Fitting a helical minibinder to CheW

The binding site on the chemotaxis protein CheW, here from Betaproteobacteria, mixes greasy side chains with exposed backbone and positively charged arginines. The problem for a small helical binder is to cover the nonpolar surface without stranding polar groups away from water. Nothing here is measured in a lab: structures and outcomes alike are computed.

Target: MARDRNRLLNFQAALGQRLKQAAAQPKRDSRLAVFAANRHFLLDLADVAEVSPMTAVTSVPFTKAWFLGVTNVRGTLYAVSDMAAWLLGRRTPNSDATRVVLLGQRLARLRTAIMVERVVGLRLLDDMVGIPEATLRPWEKSAWQDKDGTAWYEIDLANLVMDSDFLQVVQN

Starting binder: MELSREEIVREIYRLAKEFLEENKPDFKDISDAFSDFKEKLKKENPDLLDEAYSKGVSYQDIVIIFFEAAQDLQ

Backbone model:
């Protein structure tokens, strides 16, 4: 039997609460901006625990070349993958700008890190215009153009760390 | 009997410590030791591995568990 009136009232109450929560959380549009694999990416700051300089990485035998291995950052171990090697088949250059982005605990105990060519800084989505016709990878959720004409791709980090190709580190 | 993700992580950690205590690899050989541990898991604990993957414990997680066990035994 339809309880449509009660469901509508519950929906309206839930919507009202979400609007109050959204108004109380300023600066939701701020992103960590990185360059990797010939593409400008935007990362949700809530999913980033830390940005670290290039550190020593212990390789793991019989794994894909883009899976660099394990690094120790102040006692915490992270599995490190090279974004350019993964997506382009060529290693990120080893320069003073190279950074390892350590992903945060919000991503369900994933001790994952991605190596990027450089960290560009912080960006606000309010300063950008959406690109509705962009071609997106499965773990990219949106594309944005900044005032200089640069295209930025927003990564859904939860989808990235669960992506079957990203998880398949074993070399057959 | 099905294990929770947390119980699976604890069991893999326990097996990693047991393996490391029995084999006592030099710390610089830990990566090669992991290869042997993984093959031992596959051979002796295939149902644990299958359950781990079904509960979102990835190969990368197992690598981390092993290296953490090695670090803790230092």
């Amino acid at each position: 039997m339809a309880r449509d009136r009660n469901r509508l009232l519950n929906f309206q109450a839930a919507l009202g609460q979400r609007l109050k929560q959204a108004a109380a959380q300023p600066k939701r549009d701020s992103r960590l901006a990185v360059f990797a694999a010939n593409r400008h990416f935007l990362l949700d700051l809530a999913d980033v625990a830390e940005v670290s300089p290039m550190t020593a990485v212990t390789s793991v035998p019989f794994t894909k070349a883009w899976f660099l291995g394990v690094t120790n950052v102040r006692g915490t171990l992270y599995a490190v993958s090279d974004m350019a090697a993964w997506l382009l088949g060529r290693r990120t250059p080893n320069s003073d700008a190279t950074r390892v982005v350590l992903l945060g605990q919000r991503l369900a105990r994933l001790r994952t890190a991605i190596m990027v060519e450089r960290v560009v800084g912080l960006r606000l989505l309010d300063d950008m215009v959406g690109i509705p016709e962009a071609t997106l990878r499965p773990w990219e959720k949106s594309a944005w153009q900044d005032k200089d004409g640069t295209a930025w791709y927003e990564i859904d980090l939860a989808n990235l760390v669960m992506d079957s190709d990203f998880l398949q580190v074993v070399q057959n | 009997m099905e294990l929770s993700r947390e119980e699976i992580v604890r069991e893999i950690y326990r097996l990693a410590k047991e393996f490391l205590e029995e084999n006592k690899p030099d710390f610089k050989d830990i990566s090669d030791a992991f290869s042997d541990f993984k093959e031992k898991l596959k051979k002796e604990n295939p149902d644990l591995l299958d359950e781990a993957y079904s509960k979102g414990v990835s190969y990368q997680d197992i690598v981390i568990i092993f290296f953490e066990a090695a670090q803790d035994l230092q």

Each candidate makes one or two replacements in the binder and is compared with the parent, the best design so far.

1. What are D32F and E68L likely to do to binding? Prediction: likely diminish it greatly. In the parent, Asp32 only grazes the target's Pro61, while Glu68 lies against the target's Leu77 and forms a salt bridge with its Arg111. The candidate has no reliable docked position. Leucine cannot keep that bridge, a plausible cost, though Phe32 may contribute too.

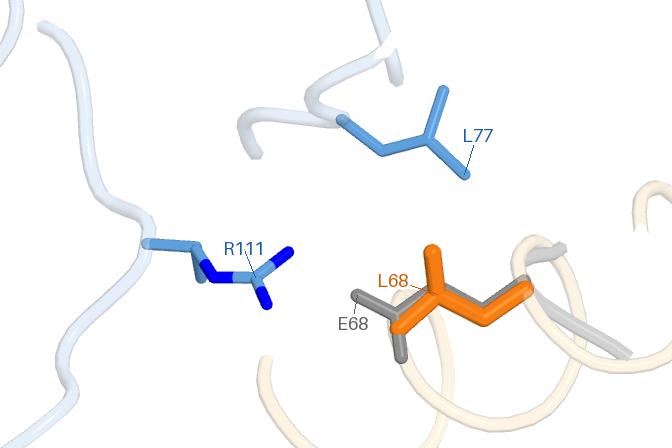
E68L overlaid on the parent's pose near the target's Leu77 and Arg111, with the old side chain gray, the new one orange and target residues blue. Only one of the repeated predictions is pictured each time, with dashes for its possible hydrogen bonds; some don't hold up in repeat predictions, and the text doesn't count them.

2. Does the F67L, E68R candidate bind less well than the parent? Prediction: yes, far less well, with no dependable pose. The binder's Phe67, on helix 4, covers the target's Thr58, Val60 and Val70. Leucine offers less surface, and arginine at 68 would face Arg111 with a like charge. Either could be responsible.

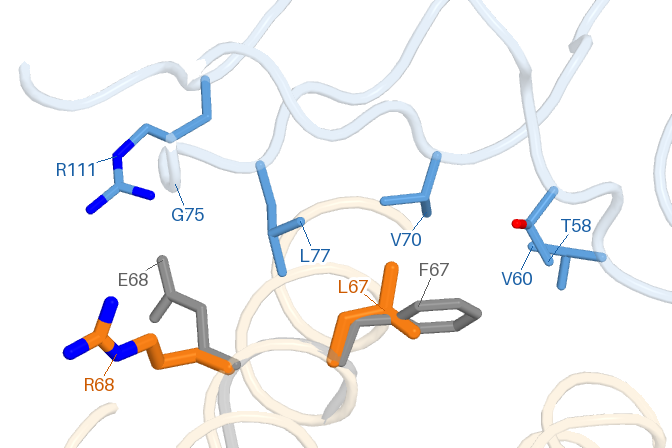
F67L and E68R overlaid on the parent's pose, near the target's Thr58, Val60, Val70, Leu77 and Arg111.

3. Do R5W and F67I weaken binding? Prediction: yes, severely. The binder's Arg5, on helix 1, sits near the target's Arg109, so tryptophan would remove a possible repulsion. Yet no convincing complex forms. Isoleucine may be a poor substitute for the flat ring at 67, although the two effects cannot be separated.

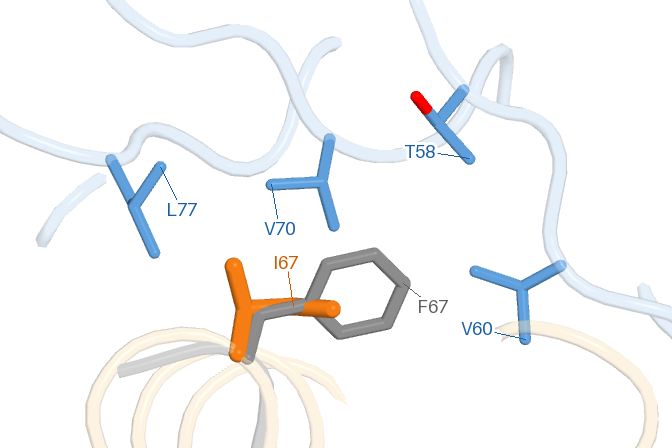
F67I overlaid on the parent's pose beside the target's Thr58, Val60, Val70 and Leu77.

4. What are Y59I and I64M likely to do to binding? Prediction: likely reduce it sharply. The parent's Tyr59 rests on the target's Val169 and Val170, and its Ile64 nestles among the target's Val70, Leu77, Tyr78 and Ala79. Both new side chains are hydrophobic, but the docking becomes uncertain, suggesting that shape matters at one or both positions.

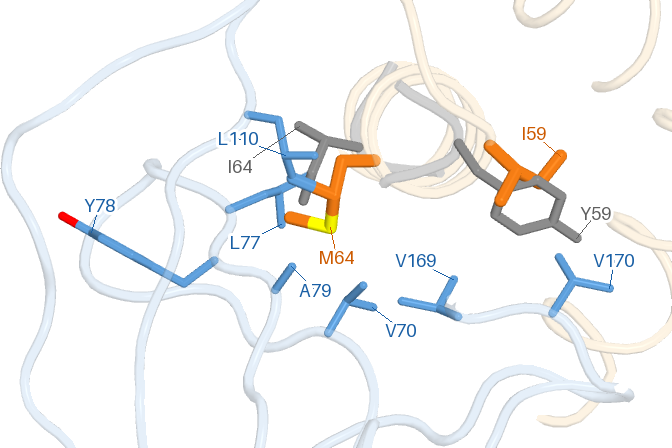
I64M and Y59I with the target's Val70, Leu77, Tyr78, Ala79, Val169 and Val170.

5. Does the F67W, E68I candidate bind less well than the parent? Prediction: yes, much less well, and without a trustworthy pose. Tryptophan keeps an aromatic ring but may be too bulky for the spot Phe67 fills. Isoleucine also gives up the salt bridge to the target's Arg111, so the ring cannot be judged alone.

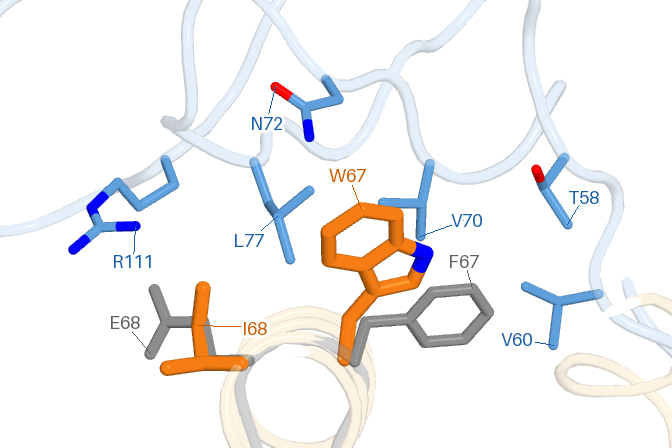
F67W and E68I overlaid on the parent's pose, near the target's Thr58, Val60, Val70, Leu77 and Arg111.

6. Does V63E weaken binding? Prediction: yes, drastically. The binder's Val63 meets the target's Val60 in a nonpolar contact, and with glutamate there the binder finds no settled position. The likely reason is the cost of taking a charge out of water to press it against hydrocarbon.

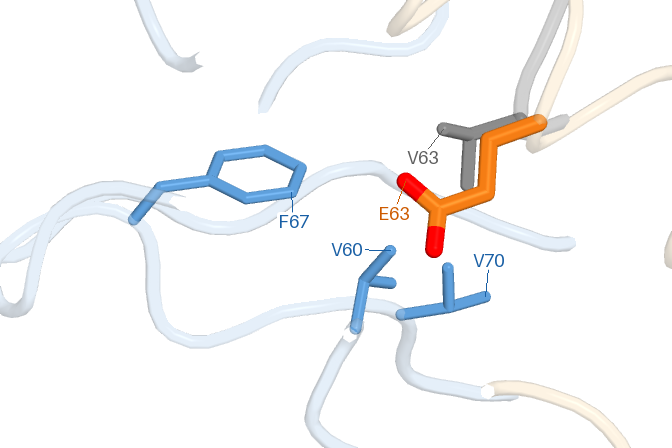
V63E overlaid on the parent's pose beside the target's Val60, Phe67 and Val70.

7. What are V9I and S31G likely to do to binding? Prediction: likely enhance it. Binder position 9 makes no consistent target contact with either side chain. Ser31, on helix 2, hydrogen-bonds to the backbone of the target's Ser59 and leans on its Pro61, whereas glycine only skims the stretch from Thr58 to Pro61. The binder's Gln71 also loses hydrogen bonds to the target's Asn72 and Gly75 backbone. These contacts do not explain the gain, and neither replacement can take sole credit. Both pass into the new parent.

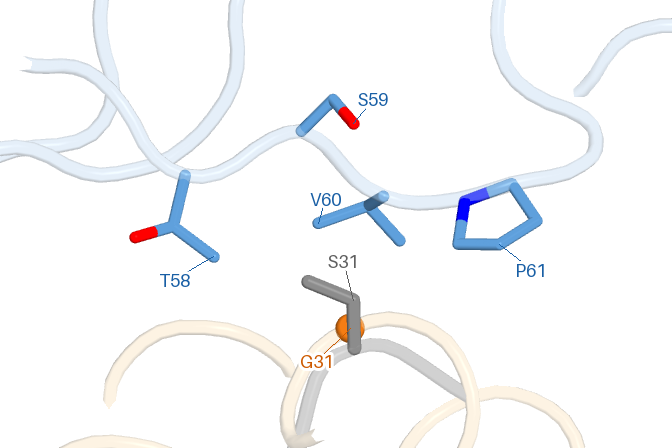
S31G beside the target's Thr58, Ser59, Val60 and Pro61.

8. Does the F67N candidate bind less well than the parent? Prediction: yes, far less well. This lone replacement leaves no credible pose. A small, polar amide presumably cannot cover the target's Thr58, Val60 and Val70 as the phenyl ring does.

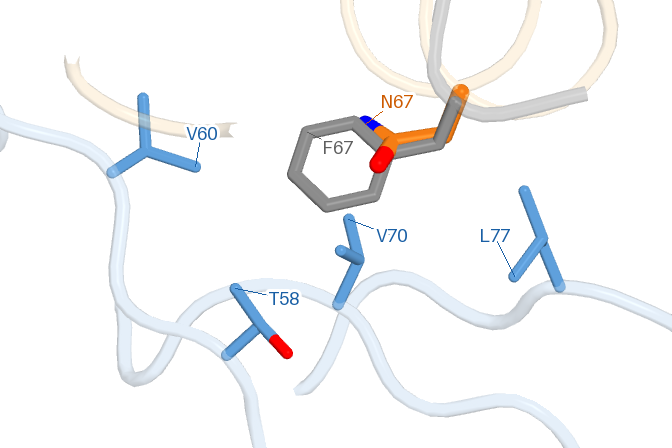
F67N with the target's Thr58, Val60, Val70 and Leu77.

9. Does S35A weaken binding? Prediction: no, it strengthens it. Serine and alanine at this helix 2 position both touch the target's Phe62. A methyl group may suit the aromatic face better than a hydroxyl does, and alanine generally favors a helix. Ala35 joins Ile9 and Gly31 in the new parent.

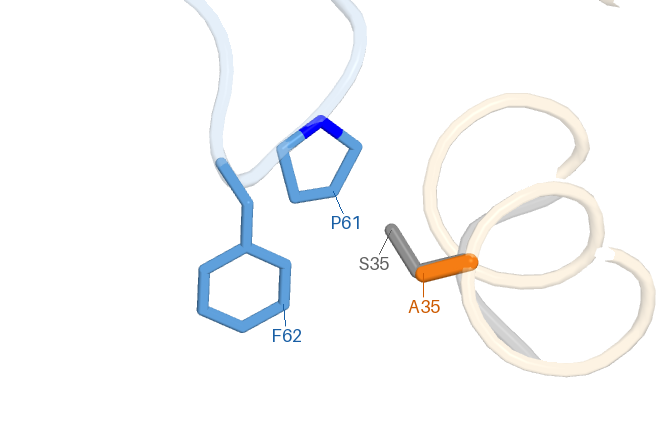
S35A next to the target's Pro61 and Phe62.

10. What is F67N likely to do to binding now that Ala35 is present? Prediction: likely diminish it greatly. Again the binder has no reliable placement. The gain on helix 2 apparently cannot make up for losing the ring that covers the target's Val60 and Val70.

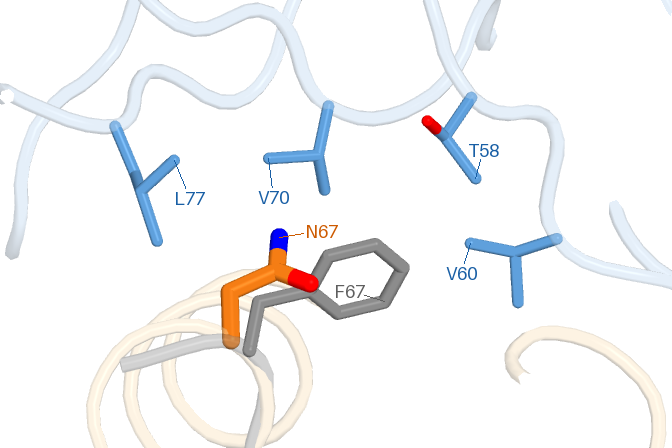
F67N overlaid on the parent's pose, near the target's Thr58, Val60, Val70 and Leu77.

11. Does the F34I, D61N candidate bind less well than the parent? Prediction: yes, much less well. The binder's Phe34 presses on the target's Val60, which isoleucine scarcely reaches. In this parent, Asp61 forms a salt bridge with the target's Arg109, hydrogen-bonds to its Leu110 backbone and rests against that leucine. Neutral asparagine keeps only a faint touch on Leu110. Three other contacts go: the binder's Gly56 with Arg109, its Tyr59 with Val169 and its Phe67 with Val60. Either replacement could drive this loosening.

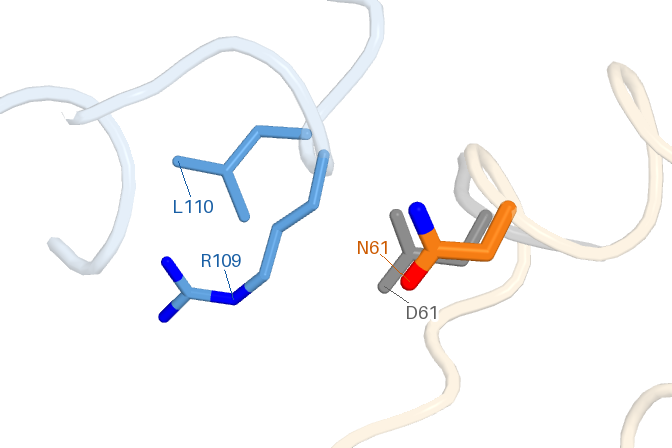
D61N beside the target's Arg109 and Leu110.

12. Do I64L and Q71W weaken binding? Prediction: yes, substantially. Leucine keeps all the target neighbors of Ile64 and adds Arg111. Tryptophan keeps Gln71's contact with the target's Leu77 and adds Asn72. However, the hydrogen bond from the binder's Gly56 backbone to Arg109 disappears. The added contacts may come with a poorer fit, but they do not explain so large a drop.

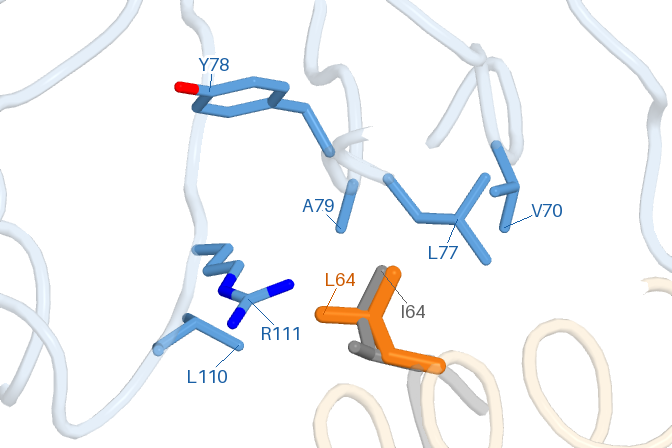
I64L among the target's Val70, Leu77, Tyr78, Ala79, Leu110 and Arg111.

13. What are I30L and F67N likely to do to binding? Prediction: likely reduce it sharply, leaving no convincing pose. The binder's Ile30 has no regular contact with the target. F67N alone already has this effect, so losing the ring is probably explanation enough.

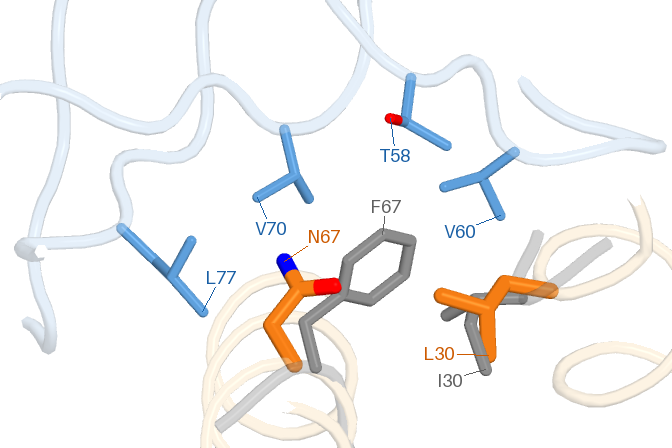
F67N and I30L overlaid on the parent's pose, with the target's Thr58, Val60, Val70 and Leu77.

14. Does the I64S candidate bind less well than the parent? Prediction: yes, far less well, and its docking is uncertain. Serine is short and polar, so it probably leaves a gap where isoleucine meets the target's Val70, Leu77, Tyr78 and Ala79. This replacement shows position 64 mattering on its own.

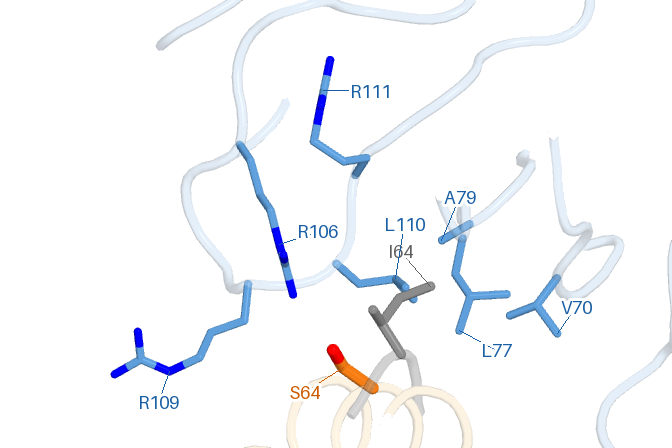
I64S near the target's Val70, Leu77, Ala79, Leu110 and Arg111.

15. Do G56D and F67D weaken binding? Prediction: yes, severely, and no dependable complex emerges. Gly56 sits in a binder loop, its backbone hydrogen-bonded to the target's Arg109. Aspartate could attract that arginine but might also distort the loop. At 67, it trades the ring for a charge facing the target's valines, which may well be enough to cause the loss.

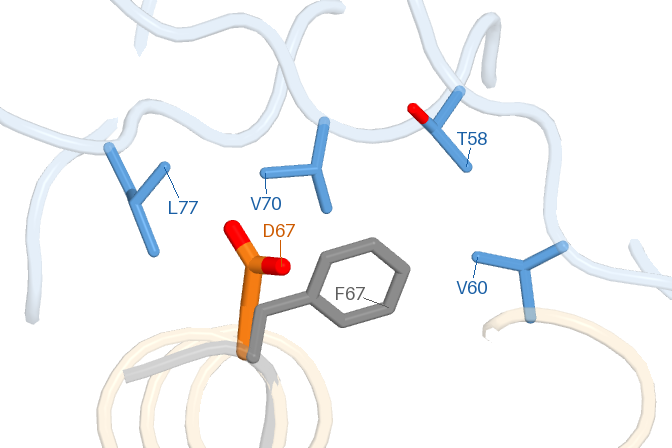
F67D overlaid on the parent's pose beside the target's Thr58, Val60, Val70 and Leu77.

16. What is K28E likely to do to binding? Prediction: likely diminish it. Neither lysine nor glutamate at this binder loop position keeps a contact with the target, yet the bond between the binder's Gly56 backbone and the target's Arg109 is lost. The charge reversal may act indirectly, though the contacts do not show how.

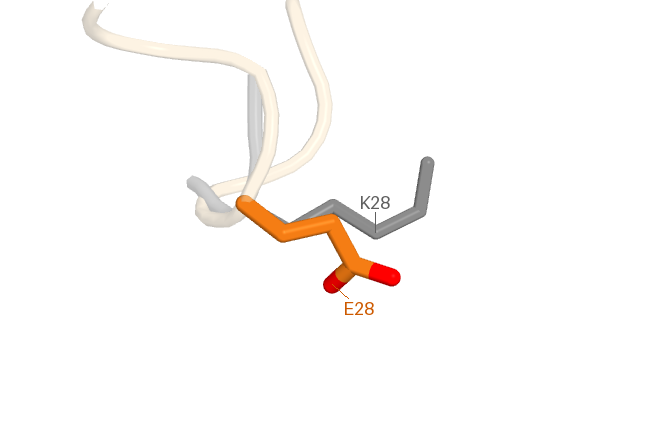
K28E, with no target residue close enough to be drawn.

The best design overall is candidate 9, carrying V9I, S31G and S35A. It is predicted to bind far better than the starting binder, with a confidently modelled interface.

Final binder: MELSREEIIREIYRLAKEFLEENKPDFKDIGDAFADFKEKLKKENPDLLDEAYSKGVSYQDIVIIFFEAAQDLQ

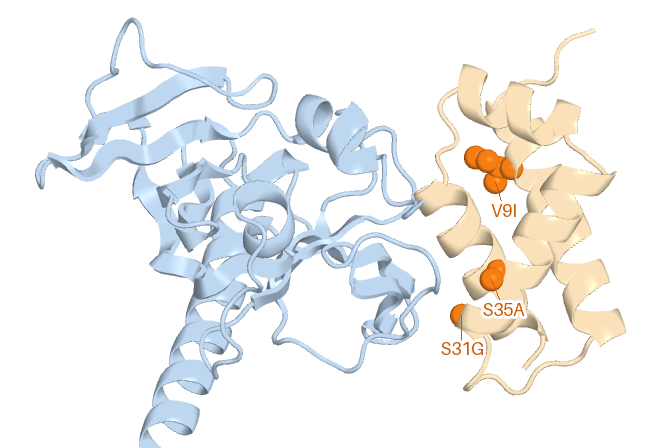
The final complex, with the target pale blue, the binder pale orange and side chains that differ from the start as orange spheres.

For this target, the predictions favor a closely fitted hydrophobic face on helix 4. Keep the binder's Phe67 over the target's Thr58, Val60 and Val70, its Val63 against Val60, and its Ile64 among Val70, Leu77, Tyr78 and Ala79. A polar or charged replacement at any one of these positions is predicted to be very costly. Other hydrophobic shapes at 64 and 67 also fare badly, though only tested alongside a second replacement.

Around that core, the modelled interface pairs the binder's Asp61 and Glu68 with the target's Arg109 and Arg111, and the binder's Gly56 backbone also bonds to Arg109. The binder's aromatic Phe34 covers the target's Val60, and its Tyr59 covers Val169 and Val170. These look worth keeping, although none is changed in isolation.

On helix 2, the predictions favor small side chains: alanine at 35 against the target's Phe62, and glycine at 31, tested only together with Ile9. They argue against reversing the charge of the binder's Lys28, and against assuming that extra contacts mean a better fit.